# Designing a nanobody against FlgN

The target was the FlgN protein from *Methylovirgula*.

Target sequence: MPDSSTNKVPRRIGEAHGADEARQAALRETFSQTVERIERLVDLETATLEQYRPVDFSEFNHRKTHALLELDRAMRALGAQARDARMRGELDRLRAKLQRNLATLEIHLKAVRQVCSLITRAIETEESDGTYSSSIYRRYEQS

Starting nanobody, numbered sequentially along the chain: EVQLVESGGGVVQPGGSLRLSCVASRITYGLSEVAWYRQTPGNQRDWLATIYRSGSTYYADSVKGRFTVSRDNAKNTVYLQMNSLRPEDTALYYCRDYDGEYWGQGTLVTVSS

Modelled complex:
């Protein structure tokens, strides 16, 4: 969190007050832009899954992880007192999109688990050709 | 309309260095999130590194410690400094703007003796 201590005593002088207000407006805009970027990323993954198109999950996972870290930085820069109704509305909208994304991923995960079960039985019935991996099977079960 | 142009590719010996540039034109909102990818023939593009407007950087394990991404906001330019180059780094290198999902046309890097 940058520097929340620097604004403990607001100044009534118009110039100092105006500069603090402009800085807060810029931080709010940065937060809103960060939320919108995450929403576009999440919507892209959801739409690709719903169209049953191939998804590079490693690609989406690192992008989502980094974008959420950037959101955390933007929230800390803005400060606790900036949590107004607009910001809450933006976060609620993001939460709804993340919930839809999760539900879509769960549908696809169930299908993958069914395919993994069939492949596992086929490998156990015939001698393994080296493609079987318990780590792969375990990772899908954890999601 | 955003246009991304990569440059700085060339032929270099193993162990050598190159600096790639990605210049953006007609950016209405600035370069916020830019990533570098590379591609060898017959393969998908591999993510290498990302830089955010905040200055935060992220790297794929395969290039950590050898590649450094940086930005010059005054020039609307993102750089990829590549050190300790290896023959397996031979590829077409792309920059990508995450905000609009735009790609550049690529710059070729060849690492051979």
């Amino acid at each position: 969190m940058p520097d929340s201590s620097t604004n403990k005593v607001p100044r009534r002088i118009g110039e100092a007050h105006g500069a603090d207000e402009a800085r807060q407006a810029a931080l709010r805009e940065t937060f809103s832009q960060t939320v919108e970027r995450i929403e576009r990323l999440v919507d892209l993954e959801t739409a690709t899954l719903e169209q049953y198109r191939p998804v590079d999950f490693s690609e989406f996972n690192h992008r989502k992880t980094h974008a959420l870290l950037e959101l955390d930085r933007a929230m800390r820069a803005l400060g606790a007192q900036a949590r107004d109704a607009r910001m809450r509305g933006e976060l609620d909208r993001l939460r709804a999109k993340l919930q839809r994304n999760l539900a879509t991923l769960e549908i696809h995960l169930k299908a993958v688990r069914q395919v993994c079960s069939l492949i596992t039985r086929a490998i156990e019935t015939e001698e393994s050709d080296g493609t079987y991996s318990s780590s792969i099977y375990r990772r899908y079960e954890q999601s | 309309e955003v246009q991304l142009v990569e440059s700085g590719g060339g032929v270099v010996q193993p162990g050598g260095s190159l600096r790639l540039s990605c210049v953006a034109s007609r950016i209405t909102y600035g370069l916020s999130e830019v990533a570098w990818y590379r591609q060898t023939p017959g393969n998908q593009r591999d993510w290498l590194a990302t830089i955010y407007r905040s200055g935060s950087t992220y790297y794929a394990d395969s290039v950590k410690g050898r590649f450094t991404v940086s930005r010059d906001n005054a020039k609307n330019t993102v750089y990829l400094q590549m050190n300790s180059l290896r023959p397996e780094d031979t590829a077409l290198y792309y920059c990508r703007d995450y905000d609009g999902e735009y790609w550049g046309q690529g710059t070729l890097v060849t690492v051979s003796s």

All structures and binding effects here were computed rather than measured, and the predictions may be mistaken.

## CDR2 and CDR3 against the target helices

Step 1, R53→Y/R96→K, was expected to help binding. In CDR2, R53 had placed a positive charge beside the target's R37, whereas tyrosine packed against the target's T30 and R37 and hydrogen-bonded to its T34. In CDR3, lysine kept arginine's salt bridge to the target's E59 and still lay near its positive R63. Relief of repulsion at position 53 was a plausible explanation, although neither change was tested alone. This variant became the parent sequence.

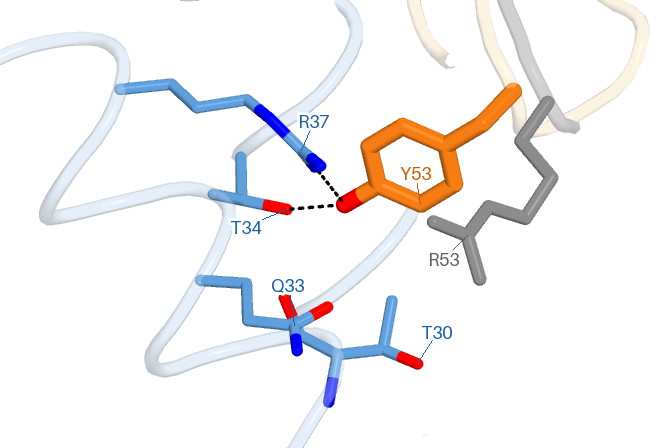
R53→Y is shown with the target's T30, Q33, T34 and R37, with the old side chain gray, the new one orange and target residues blue. In every panel, a dashed line is a polar contact in that particular model; the text counts only contacts that most of the models share.

Step 2 made the CDR2 changes Y53→H/S56→T/Y58→A, which were expected to hurt badly. No reliable binding pose emerged. In the parent, S56 had hydrogen-bonded to the target's E70 and R73, while Y58 lay against its H66 and L69 and also bonded to E70. Alanine could replace neither the ring nor the hydroxyl, a likely contributor to the loss. The parent was kept.

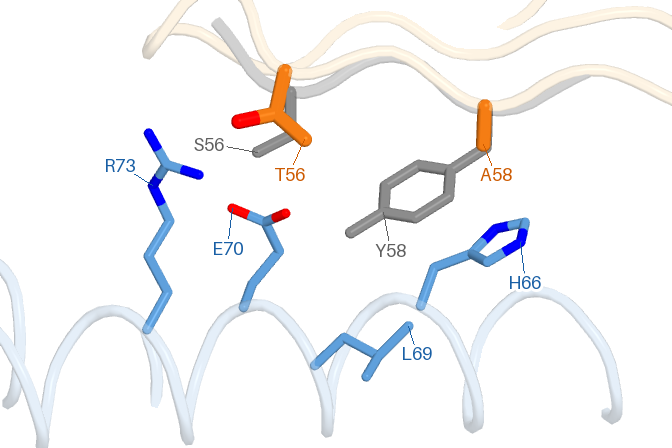
Y58→A and S56→T are overlaid on the parent's pose near the target's H66, L69, E70 and R73.

In step 3, S32→T/Y52→M/Y58→F was expected to hurt, and the parent stayed. Methionine packed against the target's H66 and E70 as Y52 had. Phenylalanine still covered the target's H66 and L69 but had no hydroxyl for E70, and in CDR1, threonine lost the hydrogen bond from S32 to the target's R37. Packing alone apparently did not make up for these polar contacts.

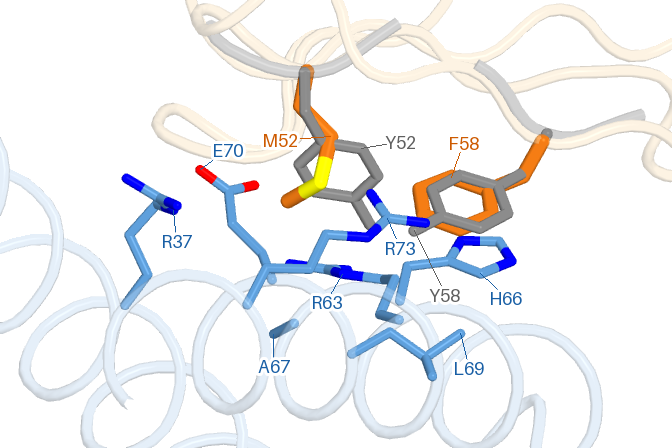
Y52→M and Y58→F appear among the target's R37, H66, L69, E70 and R73.

Step 4 combined Y52→M/Y58→F with Y98→S, and the expected harm was large, leaving the parent in place. The same CDR2 pair had allowed a pose in step 3, but here none could be placed with confidence. In CDR3, Y98 had rested against the target's R63. An aromatic ring offers arginine a broad surface that serine lacks, so the comparison suggested that this packing mattered.

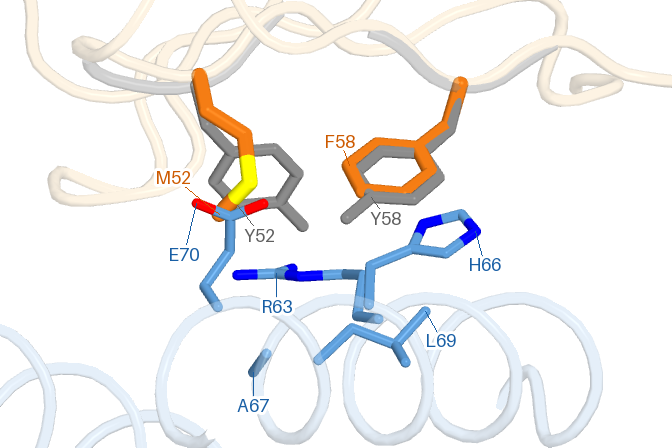
Y52→M and Y58→F are superimposed on the parent's pose by the target's R63, H66, L69 and E70.

S54→D/S56→A/E101→D, in step 5, was also expected to hurt severely and was discarded. Both CDR2 serines had hydrogen-bonded to the target's E70. In a shifted pose, D54 bonded to the target's H66 instead, and A56 had no lasting partner. In CDR3, E101 had reached the target's L44 and formed a salt bridge with its R63, but the shorter aspartate did neither. The binder's K96 also lost its bridge to the target's E59.

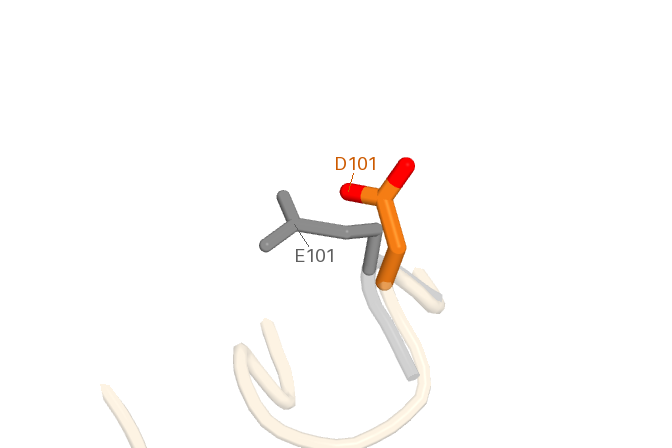
E101→D is shown with the parent laid onto the new pose and no target residue near enough to draw.

## The loops around the target's R37, R63 and E70

Step 6 introduced E33→Y/S54→H, which was expected to hurt greatly and was not kept. The model found no dependable pose. In CDR1, E33 had formed a salt bridge with the target's R37, which neutral tyrosine could not reproduce. Histidine also put a ring where a small serine had bonded to the target's E70. Either could have disturbed the fit.

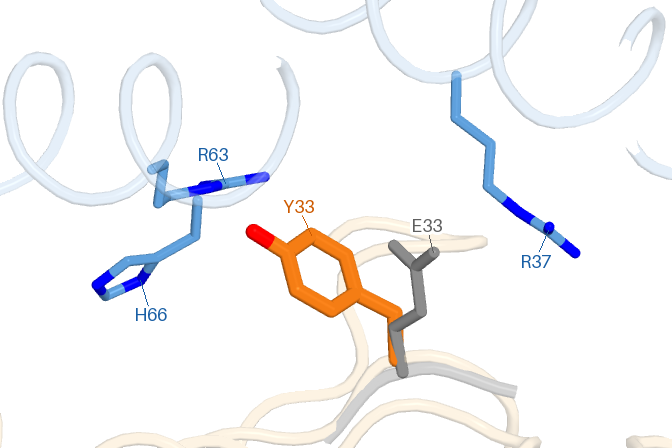
E33→Y is overlaid on the parent's pose with the target's R37, R63 and H66.

For step 7, Y53→L/S54→W/Y98→E, the expectation was again substantial harm. Leucine lost the contacts of Y53, while W54 packed against the target's T30 and R37 and gave up serine's bond to E70. E98 gained a salt bridge to the target's R63 but lay near its negative E59, and the binder's D99 lost its bridge to the target's R37. The new contacts seemed a poor exchange for the old, and the parent remained.

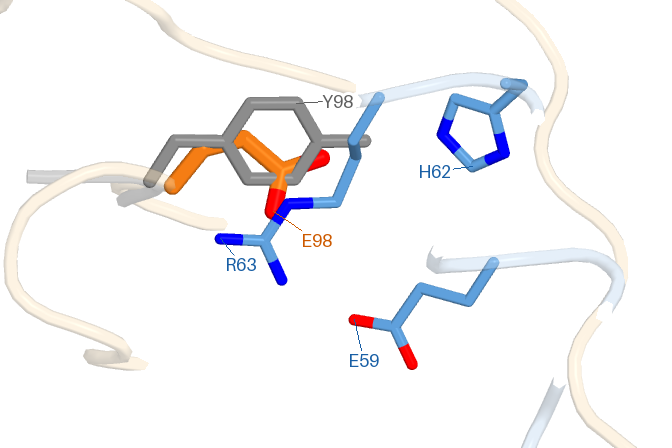
Y98→E is drawn beside the target's E59, H62 and R63.

A large penalty was expected from step 8, E33→P/Y58→R/D99→R, which was dropped. No convincing pose was found. The binder's E33 and D99 had both paired with the target's R37, and D99 with its R40 too. Removing one acid and reversing the other's charge probably left these arginines facing repulsion. Arginine at binder position 58 also removed the ring from the target's H66 and L69.

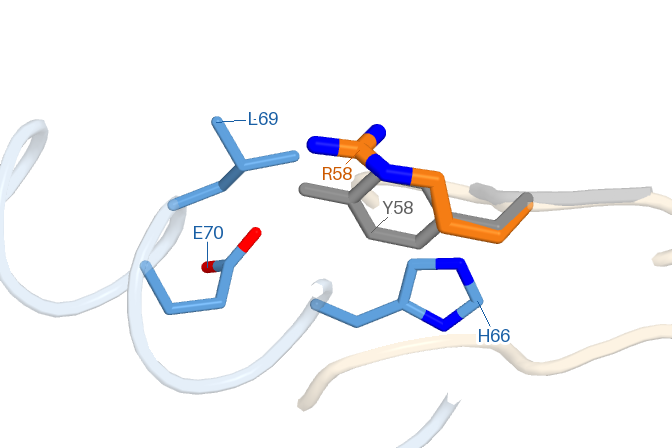
Y58→R is placed on the parent's pose next to the target's H66, L69 and E70.

Step 9, E33→D/Y98→L, was expected to hurt considerably. The binder shifted, and D33 paired with the target's R63 where E33 had paired with R37. Leucine still packed against the target's R63 and also touched E59. In the framework, however, the binder's Y37 lost its hydrogen bond to the target's E59, and W47 lost its packing on the target's H62. Keeping an acid and a nonpolar surface had not preserved the arrangement, and the parent was retained.

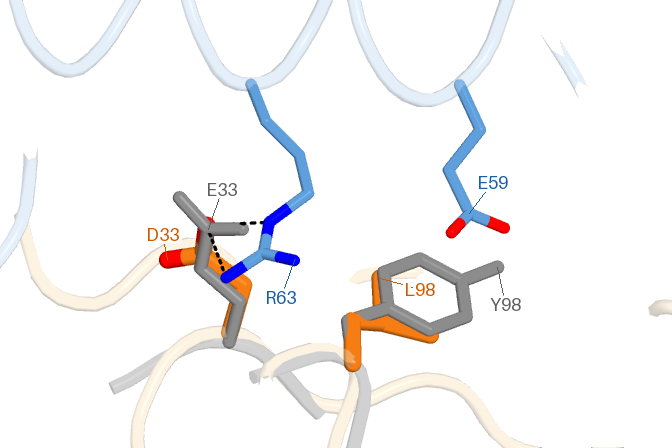
Y98→L and E33→D are shown with the target's E59 and R63, with the parent laid onto the new pose.

## CDR2 and the target's charged side chains

In step 10, Y53→E/S54→D/K96→R was expected to hurt, so the parent stood. Glutamate might have seemed a natural partner for the target's R37, yet in the shifted pose it held no steady contact. D54 bonded to the target's H66 and formed a salt bridge with R73, but now faced E70 with a like charge. R96 lacked lysine's bridge to the target's E59, perhaps because of the shift, since arginine had made that bridge in the starting design.

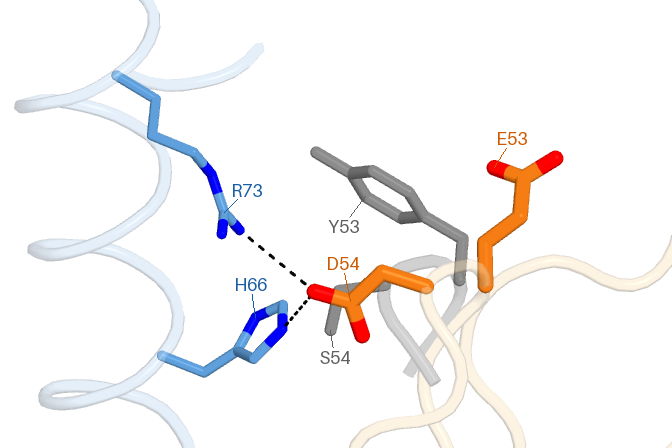
S54→D and Y53→E appear near the target's H66 and R73, with the parent laid onto the new pose.

Step 11 brought Y52→V/Y53→H/S56→D, which was expected to help and became the parent sequence. Valine kept the packing of Y52 on the target's E70, though not on H66. Histidine packed against the target's R37 and hydrogen-bonded to it, giving up tyrosine's contacts with T30 and T34. Aspartate replaced the hydrogen bonds of S56 with a salt bridge to the target's R73, while lying against the negative E70.

That bridge may have outweighed the repulsion, as well as the lost links from the binder's Y37 to the target's E59 and from D99 to the target's R40, but no change could be credited alone. H53 had also appeared in step 2, a reminder that a residue's prospects depend on the changes accompanying it.

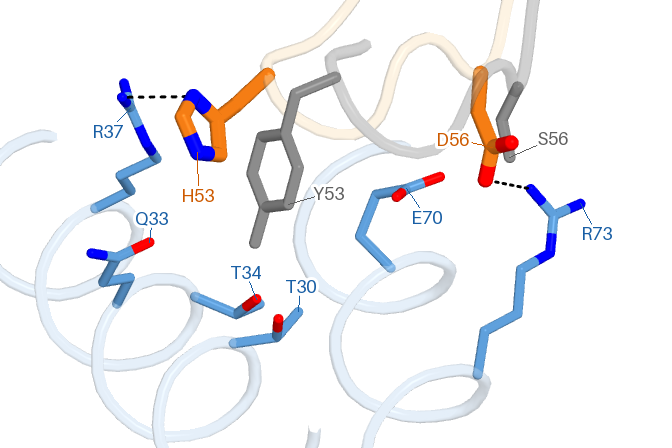
Y53→H and S56→D are drawn with the target's T30, T34, R37, E70 and R73.

Step 12, S54→N/Y98→E, was expected to hurt heavily relative to this new parent and was set aside. Asparagine kept serine's hydrogen bond to the target's E70, but neighboring H53 lost its hold on the target's R37. As in step 7, E98 preserved packing on the target's R63 and added a salt bridge, at the price of approaching E59. An extra ion pair thus did not guarantee a better prediction.

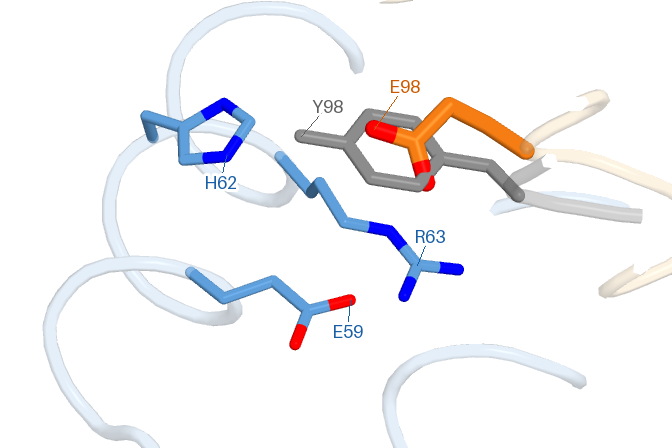
Y98→E is shown against the target's E59, H62 and R63.

## CDR3 and its neighboring loops

Severe harm was expected from T50→P/S54→D/Y98→K in step 13, and the parent was kept. No pose was reliable. In CDR2, T50 had only grazed the target's H66, but proline could have distorted the backbone there. Aspartate risked repelling the target's E70, the partner of S54, and lysine risked repelling the target's R63, the partner of Y98.

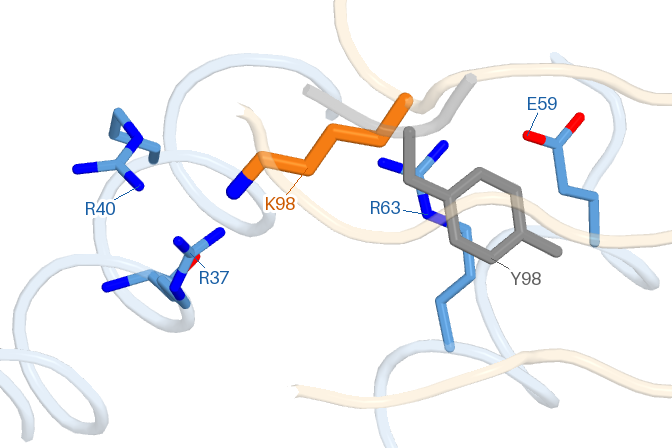
Y98→K is overlaid on the parent's pose among the target's R37, R40, E59 and R63.

Step 14, S32→P/E33→P/Y98→E, was expected to hurt sharply and was rejected. The binder adopted a different pose, with P32 making no stable contact, P33 against the target's T30, and E98 against its L27 instead of R63. The parent's S32 and E33 had only brushed the target's R37, so their contacts explained little. Consecutive prolines may have reshaped CDR1.

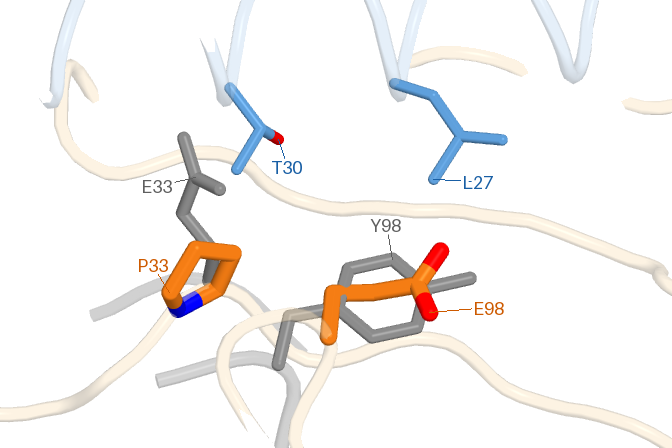
Y98→E and E33→P are shown by the target's L27 and T30, with the parent laid onto the new pose.

With S32→D/S54→R/Y98→R in step 15, the expected damage was again large, and the parent remained. The model could not settle on a pose. S32 had made little contact with the target's R37, so the effect of an acid there was unclear. Arginine could in principle have paired with the target's E70, but it was far bulkier than S54. At binder position 98, it would have confronted the target's R63 with another positive charge.

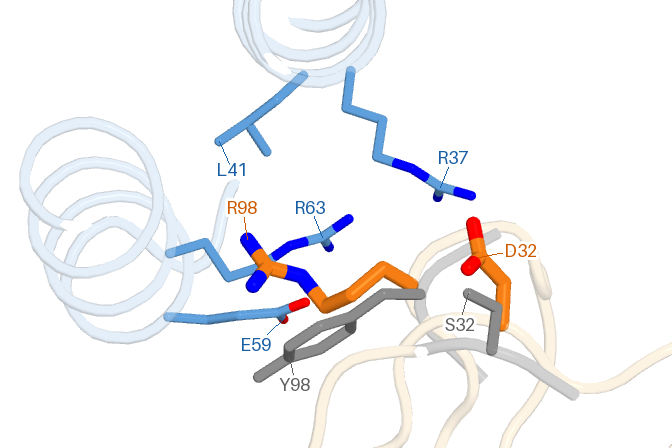
Y98→R and S32→D are superimposed on the parent's pose near the target's R37, E59 and R63.

Step 16, Y58→V/Y98→N, was expected to hurt greatly and was not carried forward. No trustworthy pose remained. Y58 had covered the target's H66 and L69 and hydrogen-bonded to its E70 and R73, while Y98 had packed against the target's R63. The smaller replacements probably removed too much surface, although their separate costs were unknown.

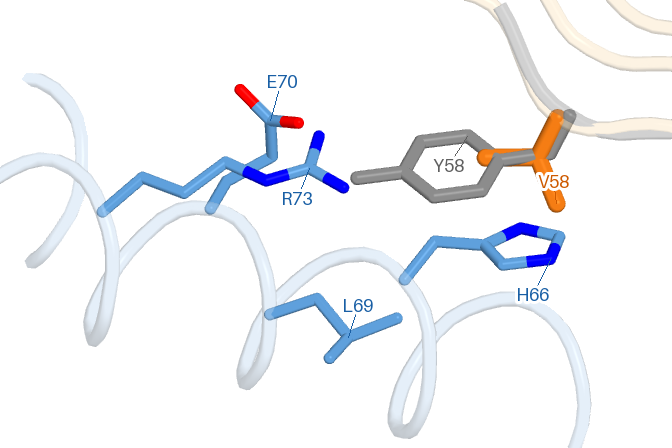
Y58→V is placed on the parent's pose beside the target's H66, L69, E70 and R73.

## Contacts with the target's R37 and E70

In step 17, S32→N/V52→I/D99→L was expected to hurt badly, leaving the parent unchanged. Here too the pose was unresolved. Asparagine and isoleucine modestly enlarged binder residues near the target's R37 and E70, respectively. Leucine removed the charge with which D99 had paired with the target's R37. Together with step 8, this suggested a preference for an acid at position 99.

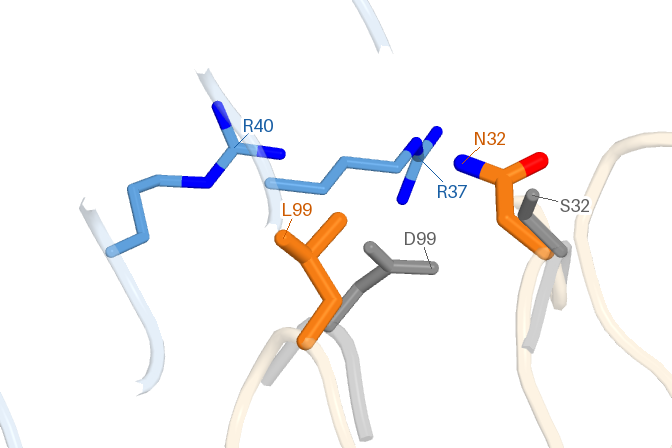
D99→L and S32→N are overlaid on the parent's pose with the target's R37 and R40.

Step 18, S32→F/S54→A, was expected to hurt substantially and was discarded. Phenylalanine found no steady partner where S32 had skimmed the target's R37. Alanine lost serine's hydrogen bond to the target's E70 and scarcely touched it. The binder's D56 also lost its packing on E70, and Y58 its hydrogen bond to it, suggesting that these CDR2 contacts supported one another.

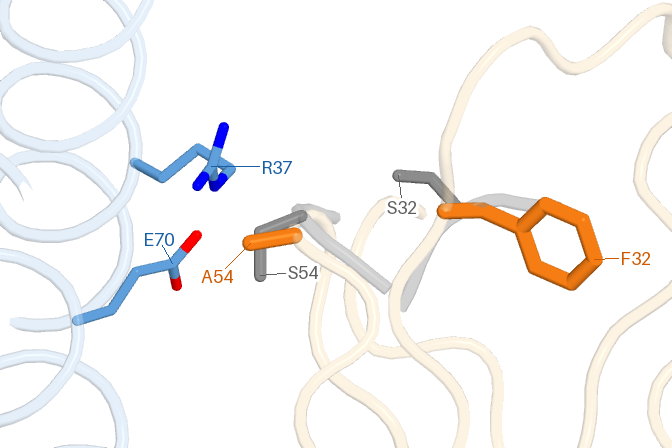
S54→A and S32→F are drawn with the target's R37 and E70.

## The interface as a whole

The best design came from step 11. It differed from the start by Y52→V/R53→H/S56→D/R96→K, had a confidently modelled interface and was expected to bind better than the starting nanobody.

Its sequence was: EVQLVESGGGVVQPGGSLRLSCVASRITYGLSEVAWYRQTPGNQRDWLATIVHSGDTYYADSVKGRFTVSRDNAKNTVYLQMNSLRPEDTALYYCKDYDGEYWGQGTLVTVSS

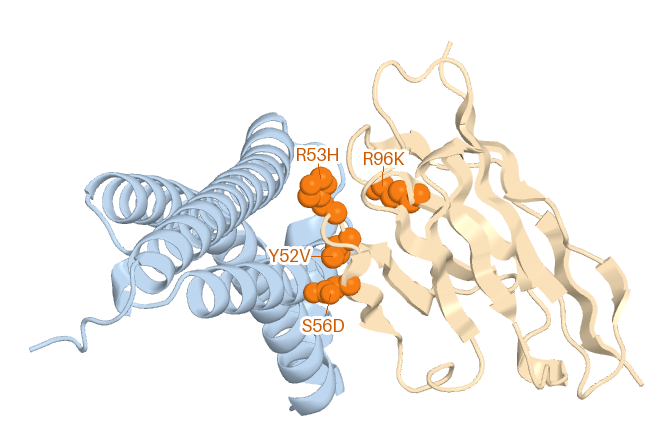
The final complex is shown with the target pale blue, the binder pale orange and the side chains that differ from the start as orange spheres.

Around the target's H66, L69, E70 and R73, the predictions favored a tyrosine at binder position 58, supplying both a ring and a hydroxyl, and a small hydrogen-bonding serine at 54. They accommodated valine at 52 and an acid at 56 within reach of R73. The framework's W47 packed against the target's H62 and H66.

At the target's R37, the predictions favored a polar ring, histidine or tyrosine, at binder position 53 and aspartate at 99. Around the target's E59 and R63, they favored lysine at binder position 96 to pair with E59, tyrosine at 98 to pack against R63, and glutamate at 101 to reach both R63 and the target's L44.

The predictions argued against positive charges facing the target's arginines, prolines in CDR1 or CDR2, and trading the binder's S54, Y58, Y98 or D99 for other side chains, even when a new salt bridge resulted. Because every step combined changes, these preferences were inferred from patterns across variants.